# Side-chain changes in a minibinder against a pyridoxamine 5'-phosphate oxidase family protein

The target was a pyridoxamine 5'-phosphate oxidase family protein from Fundidesulfovibrio.

Target sequence: MMAYCPRTEAHMPIPDDMARLILTQGSGVLSTSADDVPHASLMSYAPEPDLTYIHMATPASTRKWANLGRNPRLALLVDDRCETREGTGPTSALTVGGTHVPVLDPQEKRRILDMLVARHPRLADFLSGEGMEVIRLKPSWMLHLSGPDRINFIDLQKK

Starting binder sequence: NDDDDEDRAIERRQYELAKEAIAEVREKHGASHADRLERILERIAEEAPKELSFLVVFILGVFS

Computed backbone of the complex, before any changes:
């Protein structure tokens, strides 16, 4: 008989406000690095509905792709500046850190590209072309900055 | 009216910036990427010209 409440269940670790920001925005800044040289680029993304992964796509010929081949660590910064109107004050920003998990199965690559197209339909012709690679971010931590002084950090690798 | 003329002038400049970005993609990353981006550009220019600025930003970001 399972009598205990699953509120502290590690299987649902992402707070609603963090999840909402990821699920409602469509672009963010991707950070990668190799040889202690950082790189940042603005990317369109699509998250899995359960946030297990966050996906992006890039031409294979880019610095970010070369970096990820040498160092799988990456971070994605997402904020709600596009939803801010009349400059009514501070907004919310979330950094998602983790690692790139290579996508080796062609059917999984196709599924991920379809998710990206569904979220960004105007980019379909570009995303579907040759020379595109998919990035699969597995989150391991998140840092949420909201309002003038609220900071919330979660470590997704702890059970 | 004057607002419409100003909007069209901005959209023309954004279209030209996108063309310049795509030309650089063609030179540095190849014709296949550039041809697909040109099709997107022409569709946006016809159907949703207010989105031209987002396309410029997308091209510059995704190829960095």
């Amino acid at each position: 008989m399972m009598a205990y409440c699953p509120r502290t269940e590690a299987h649902m670790p992402i707070p609603d406000d963090m999840a909402r920001l990821i699920l409602t925005q469509g672009s963010g800044v991707l950070s990668t690095s190799a040889d202690d040289v950082p790189h940042a680029s603005l990317m369109s993304y699509a998250p899995e509905p359960d946030l297990t992964y966050i996906h992006m796509a890039t031409p294979a010929s880019t610095r970010k792709w070369a970096n990820l081949g040498r160092n799988p660590r990456l971070a994605l910064l997402v904020d709600d500046r596009c939803e801010t109107r009349e400059g009514t004050g501070p907004t919310s920003a979330l950094t998602v850190g983790g690692t790139h998990v290579p996508v080796l199965d062609p059917q999984e690559k196709r599924r991920i590209l379809d998710m990206l197209v569904a979220r960004h339909p105007r980019l379909a012709d570009f995303l579907s072309g040759e020379g595109m690679e998919v990035i699969r971010l597995k989150p391991s931590w998140m840092l949420h900055l909201s309002g003038p002084d609220r900071i919330n950090f979660i470590d997704l690798q702890k059970k | 009216n004057d607002d419409d003329d100003e909007d069209r002038a901005i959209e023309r400049r954004q279209y030209e910036l996108a063309k310049e970005a795509i030309a650089e993609v063609r030179e540095k990353h190849g014709a296949s990427h550039a041809d697909r981006l040109e099709r997107i550009l022409e569709r946006i220019a016809e159907e949703a010209p207010k989105e031209l600025s987002f396309l410029v930003v997308f091209i510059l970001g995704v190829f960095s």

All structures and outcomes below were computed by a prediction model, and none was measured in a laboratory.

## Binder helix 2 and the C-terminal segment

The variant p.Glu47Met left predicted binding essentially unchanged. Binder Glu47, in helix 2, had formed a salt bridge with target Arg122, whereas methionine made no stable contact. Packing against Arg122 passed from binder Ile44 to Phe54. The salt bridge appeared dispensable, and the starting design remained the current lead.

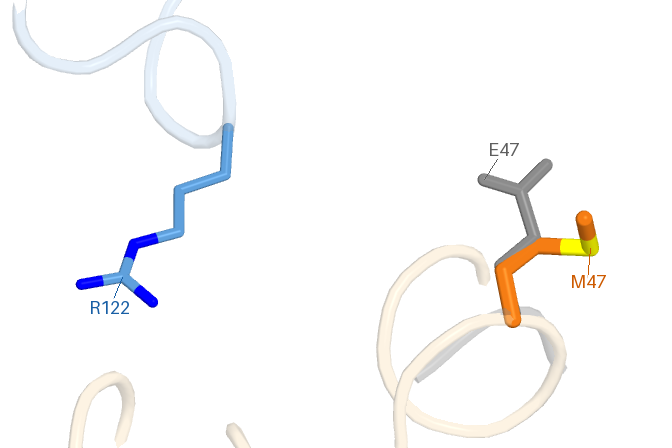
The change p.Glu47Met beside target Arg122, with the old side chain in gray, the new one in orange and target residues in blue. Throughout, dashed lines are the polar contacts of just the one model drawn; the text goes by what most predictions agree on, which may be fewer bonds.

The change p.Ser64Tyr was predicted to weaken binding greatly. The backbone of this C-terminal binder residue exchanged its hydrogen bond with target Lys64 for one with target His39, and binder Ile44 and Glu47 lost contact with target Arg122. The bulky ring may have shifted the binder's seating.

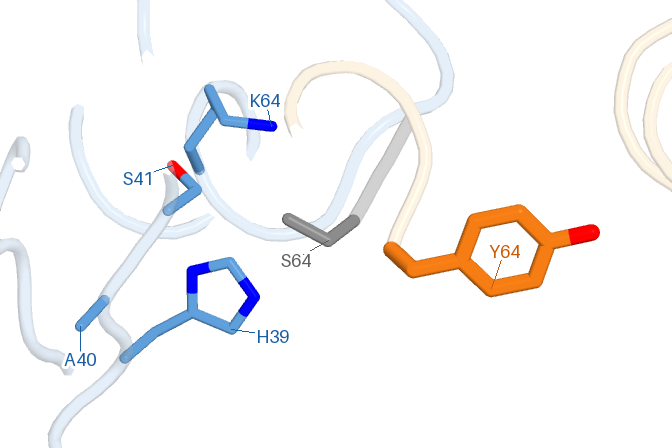
The change p.Ser64Tyr with target His39, Ala40, Ser41 and Lys64.

The calculation strongly disfavored p.Glu47Gln + p.Phe58Lys, which could not be placed reliably on the target. Binder Phe58, in helix 3, had rested against target Ser44, Leu123 and Phe126. Since the Glu47 salt bridge had been expendable, a charge in this largely nonpolar site was the likelier cause, although neither change was tested alone.

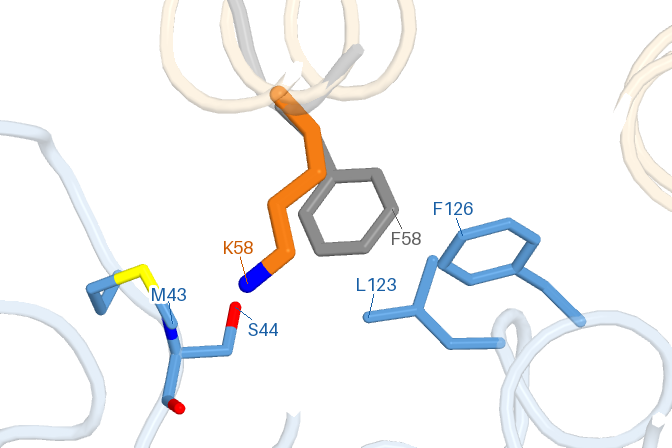
The change p.Phe58Lys, overlaid on the earlier design's pose, with target Met43, Ser44, Leu123 and Phe126.

## The surface around target Phe126

With p.Leu37Met, the modelled interface deteriorated sharply, and no dependable binding arrangement emerged. Binder Leu37, in helix 2, had packed against target Phe126. Methionine is also hydrophobic, but its flexible, unbranched chain may have fitted the ring less well.

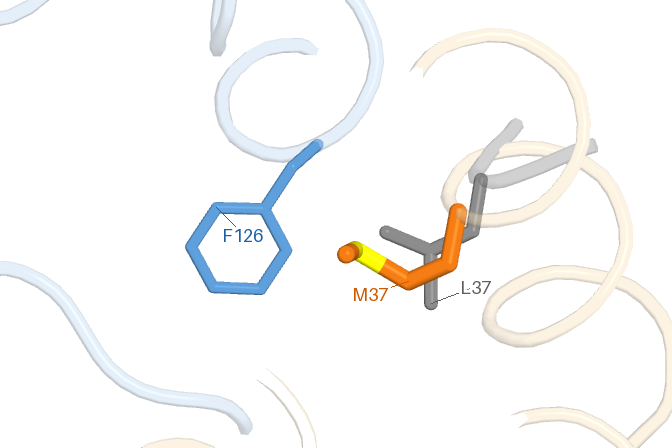
The change p.Leu37Met beside target Phe126.

The variant p.His33Asn + p.Arg36Glu was much less likely to bind, by the model, and its position was uncertain. In binder helix 2, His33 had touched target Pro59, Phe126 and Gly131. Binder Arg36 had lain along target Asp125, Phe126 and Gly129, hydrogen bonding to the backbone of Asp125 and Phe126. Removing a ring and placing a negative charge near Asp125 could each have contributed.

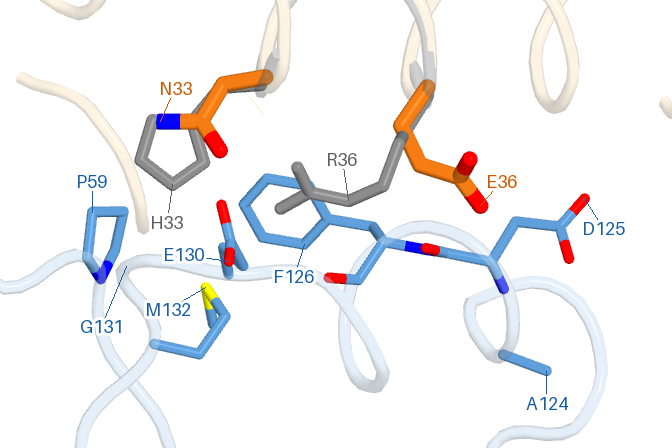
The changes p.His33Asn + p.Arg36Glu, overlaid on the earlier design's pose, with target Pro59, Asp125, Phe126 and Gly131.

The single change p.Arg36Gln was predicted to diminish binding severely, again leaving the placement unresolved. Glutamine can donate hydrogen bonds, but it probably lacked the reach and positive charge that suited arginine to this stretch of target backbone.

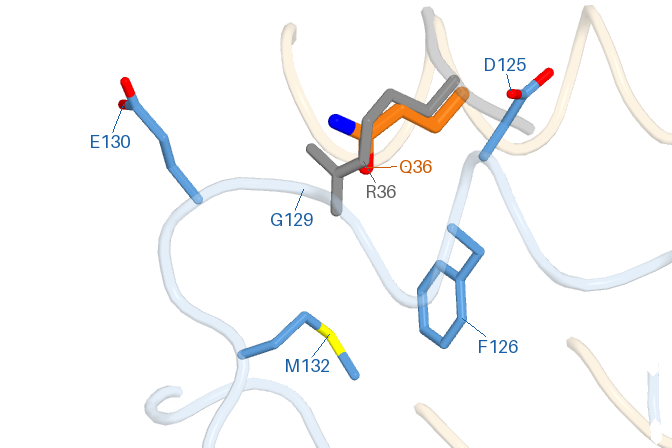
The change p.Arg36Gln with target Asp125, Phe126, Gly129 and Glu130.

The calculation also heavily disfavored p.Arg36Tyr, which gave no trustworthy complex. An aromatic ring offered packing surface but could not reproduce arginine's array of hydrogen-bond donors. The results at this position suggested that the guanidinium group itself mattered.

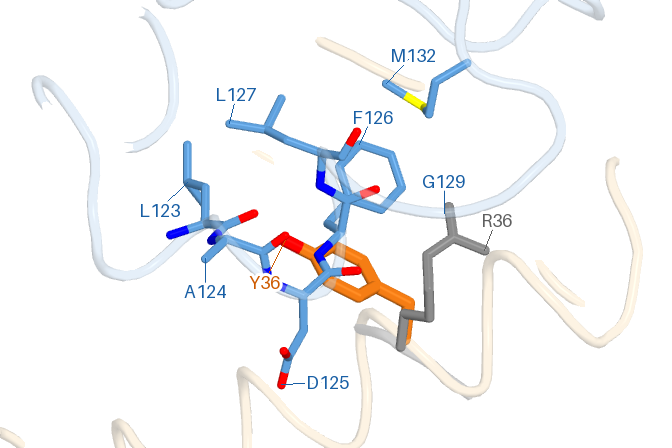
The change p.Arg36Tyr, overlaid on the earlier design's pose, with target Asp125, Phe126 and Gly129.

The change p.His33Tyr was predicted to strengthen binding. Tyrosine kept histidine's contacts with target Pro59, Phe126 and Gly131 and added a hydrogen bond to the Gly131 backbone. Binder Arg36 traded its bond to the target Asp125 backbone for one to the Glu130 backbone. The longer, hydroxyl-bearing side chain apparently reached the target loop without sacrificing ring packing. This variant became the current lead, and Tyr33 was carried forward.

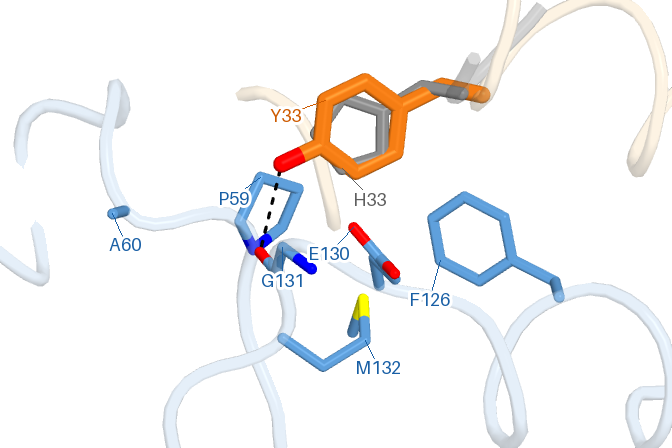
The change p.His33Tyr with target Pro59, Phe126, Glu130 and Gly131.

## Binder helix 3 and its neighbors in helix 2

The modelled interface deteriorated greatly with p.Phe58Leu. Phenylalanine had touched target Leu123 and Phe126 in the current lead, but leucine reached only Leu123. Binder Phe54 lost Leu123, and the backbones of binder Gly61 and Ser64 released target Lys64. New contacts, from binder Val62 to target Pro59 and from Ser64 to target His39, did not compensate. Hydrophobicity alone seemed insufficient without the larger aromatic ring.

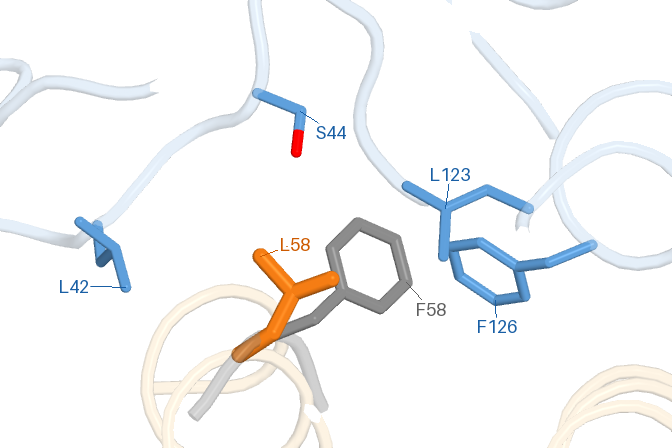
The change p.Phe58Leu with target Leu42, Ser44, Leu123 and Phe126.

The variant p.Arg43Tyr + p.Phe63Trp was far less likely to bind, by the model, which found no convincing placement. Binder Arg43, in helix 2, had paired with target Asp125, while Phe63, in helix 3, had packed against target Pro59 and Phe126. The lost charge pair, crowding by tryptophan, or both could have been responsible.

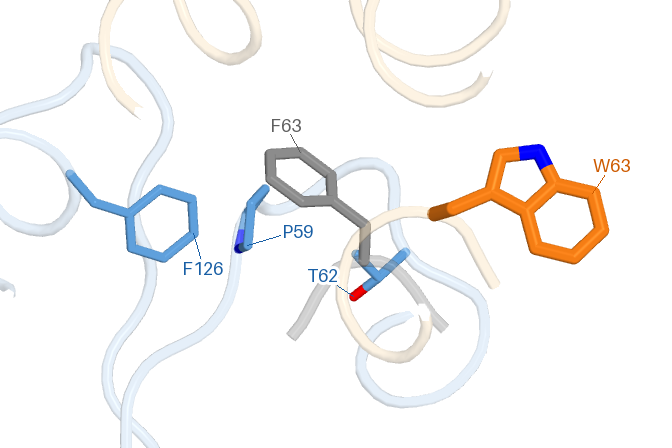
The change p.Phe63Trp with target Pro59, Thr62 and Phe126.

The change p.Gly61Met was predicted to weaken binding. This helix 3 position kept its backbone hydrogen bond to target Lys64 and gained packing against target Ser41 and Leu42, while binder Val57 lost contact with Leu42. Methionine may simply have displaced existing packing, but the contacts did not clearly explain the decline.

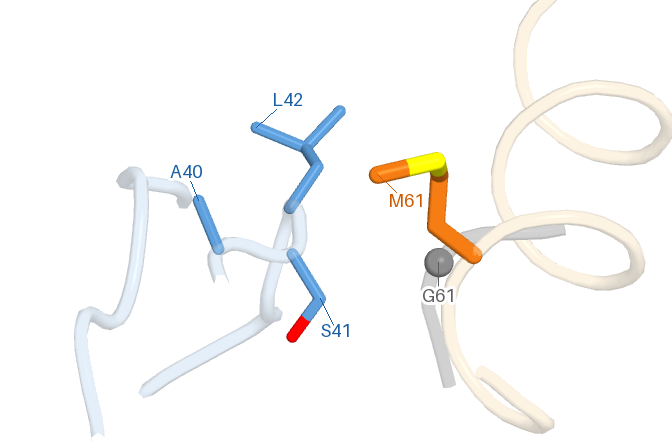
The change p.Gly61Met with target Ala40, Ser41 and Leu42.

The calculation strongly disfavored p.Tyr33Asn + p.Val62Asn, whose binding arrangement remained undefined. The pair removed the Tyr33 ring and hydroxyl along with the nonpolar side chain of binder Val62, in helix 3. Both residues had touched target Phe126, which small amides would probably cover poorly. Their separate effects were unknown.

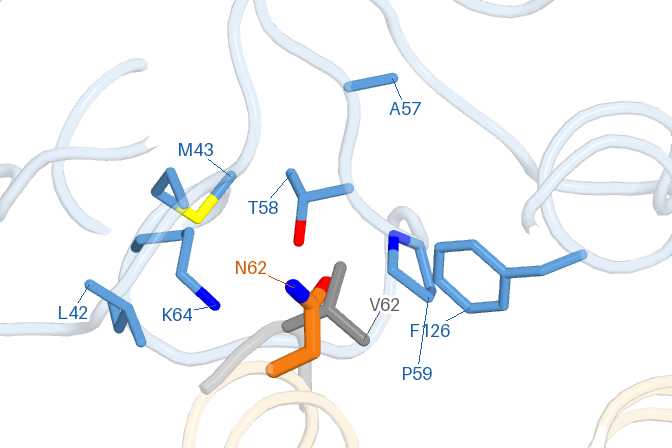
The change p.Val62Asn with target Met43, Pro59, Lys64 and Phe126.

## The patch spanning target Arg122 to Phe126

The variant p.Arg43Leu + p.Glu51Ala was predicted to diminish binding substantially. Leucine lost the salt bridge with target Asp125 and found no lasting contact. Binder Glu51, in helix 3, had packed against target Arg122 and formed a salt bridge with it, whereas alanine only grazed it. Charge pairing probably mattered here, though the loss could not be assigned to either change.

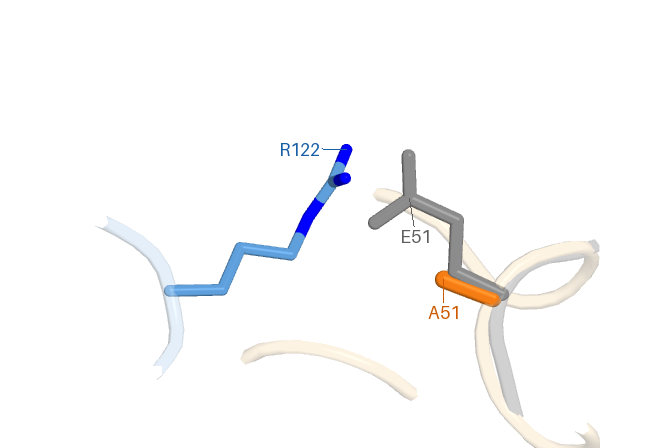
The change p.Glu51Ala beside target Arg122.

Applied to the current lead with Tyr33, p.Leu37Met made binding less likely, by the model. Methionine still touched target Phe126, but binder Tyr33 no longer did. Leucine was thus preferred in both backgrounds, perhaps because its shape let neighboring side chains share the ring.

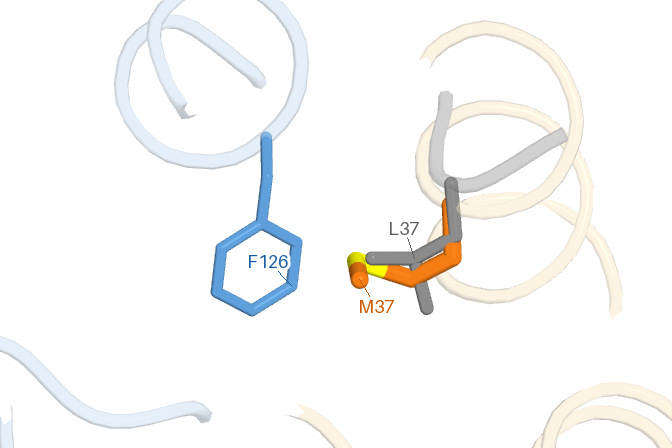
The change p.Leu37Met in the Tyr33 background, beside target Phe126.

With p.Leu37Val + p.Phe54Leu, the modelled interface deteriorated severely, and the binder's location became unreliable. Leu37 had contacted target Phe126, and binder Phe54, in helix 3, had packed against target Arg122 and Leu123. Both replacements were smaller and may have left gaps, but neither was examined separately.

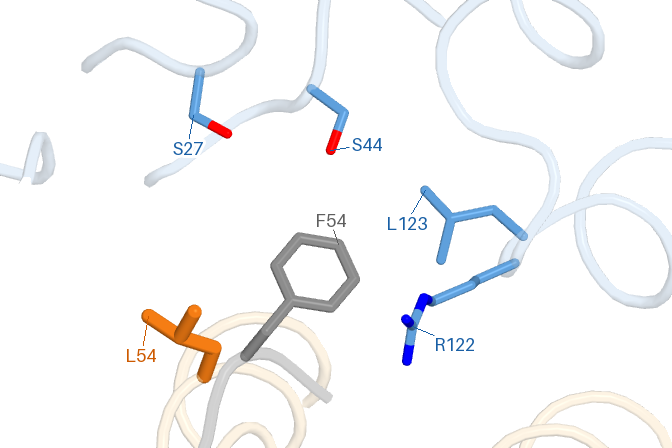
The change p.Phe54Leu with target Ser44, Arg122 and Leu123.

The change p.Arg43Glu was predicted to weaken binding greatly. Glutamate lost the salt bridge with target Asp125 and made only marginal contact with target Arg122. Binder Arg36 lost its hydrogen bonds to the target Phe126 and Glu130 backbones. Binder Tyr33 gave up packing on target Gly131 for Gly129 and bonded to the Glu130 and Met132 backbones. As in the other Arg43 variants, Asp125 had lost this positive partner, and here repulsion may have added to the cost.

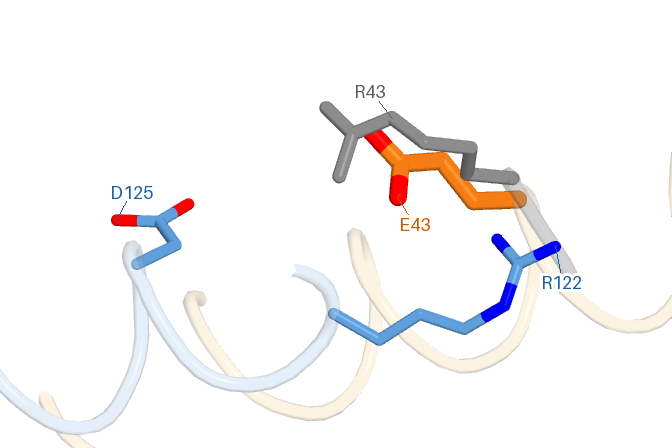
The change p.Arg43Glu with target Arg122 and Asp125.

## The target strand at Leu42 and Met43

The variant p.Gly61Glu + p.Val62Ile was predicted to boost binding and became the current lead. Glutamate packed against target Leu42 and hydrogen bonded to its backbone, a bond that methionine had not made, although binder Val57 again lost contact with Leu42. Isoleucine kept valine's contact with target Phe126 and also reached target Met43 and Pro59. Both positions retained their backbone bonds to target Lys64. A polar anchor and fuller nonpolar packing were plausible explanations, but neither change was isolated.

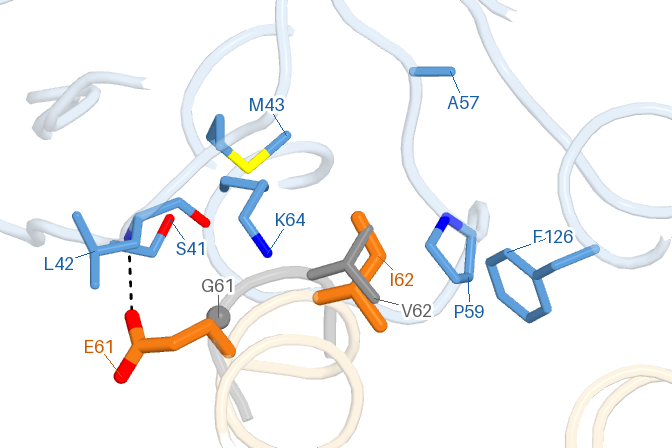
The changes p.Gly61Glu + p.Val62Ile with target Leu42, Met43, Pro59, Lys64 and Phe126.

## The resulting interface

The best design carried p.His33Tyr + p.Gly61Glu + p.Val62Ile. Its interface was modelled with confidence, and the calculation favored it over the starting design by a wide margin.

Final binder sequence: NDDDDEDRAIERRQYELAKEAIAEVREKHGASYADRLERILERIAEEAPKELSFLVVFILEIFS

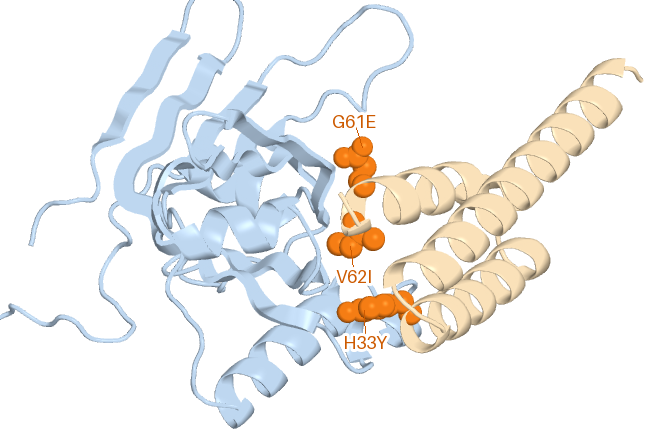
The whole final complex, with the target in pale blue, the binder in pale orange and side chains that differ from the start as orange spheres.

The predictions favored close nonpolar packing around target Phe126, Leu123 and Pro59. This came from aromatic binder residues Tyr33, Phe54, Phe58 and Phe63 and branched residues Leu37, Ile40 and Ile62. Support was most direct for tyrosine at 33, leucine at 37 and phenylalanine at 58, while Ile40 was never varied.

Around this core, the predictions favored arginine at binder position 36 for the target backbone and at 43 for target Asp125. Binder Glu51 paired with target Arg122, and Glu61 bonded to the target Leu42 backbone, but both were assessed only in double variants. The binder's C-terminal backbone held target Lys64, and position 47 tolerated losing its charge.

The calculation disfavored replacing either of those arginines, methionine at 37 or 61, and tyrosine at 64. It also disfavored every variant that put a smaller or more polar side chain into the nonpolar core.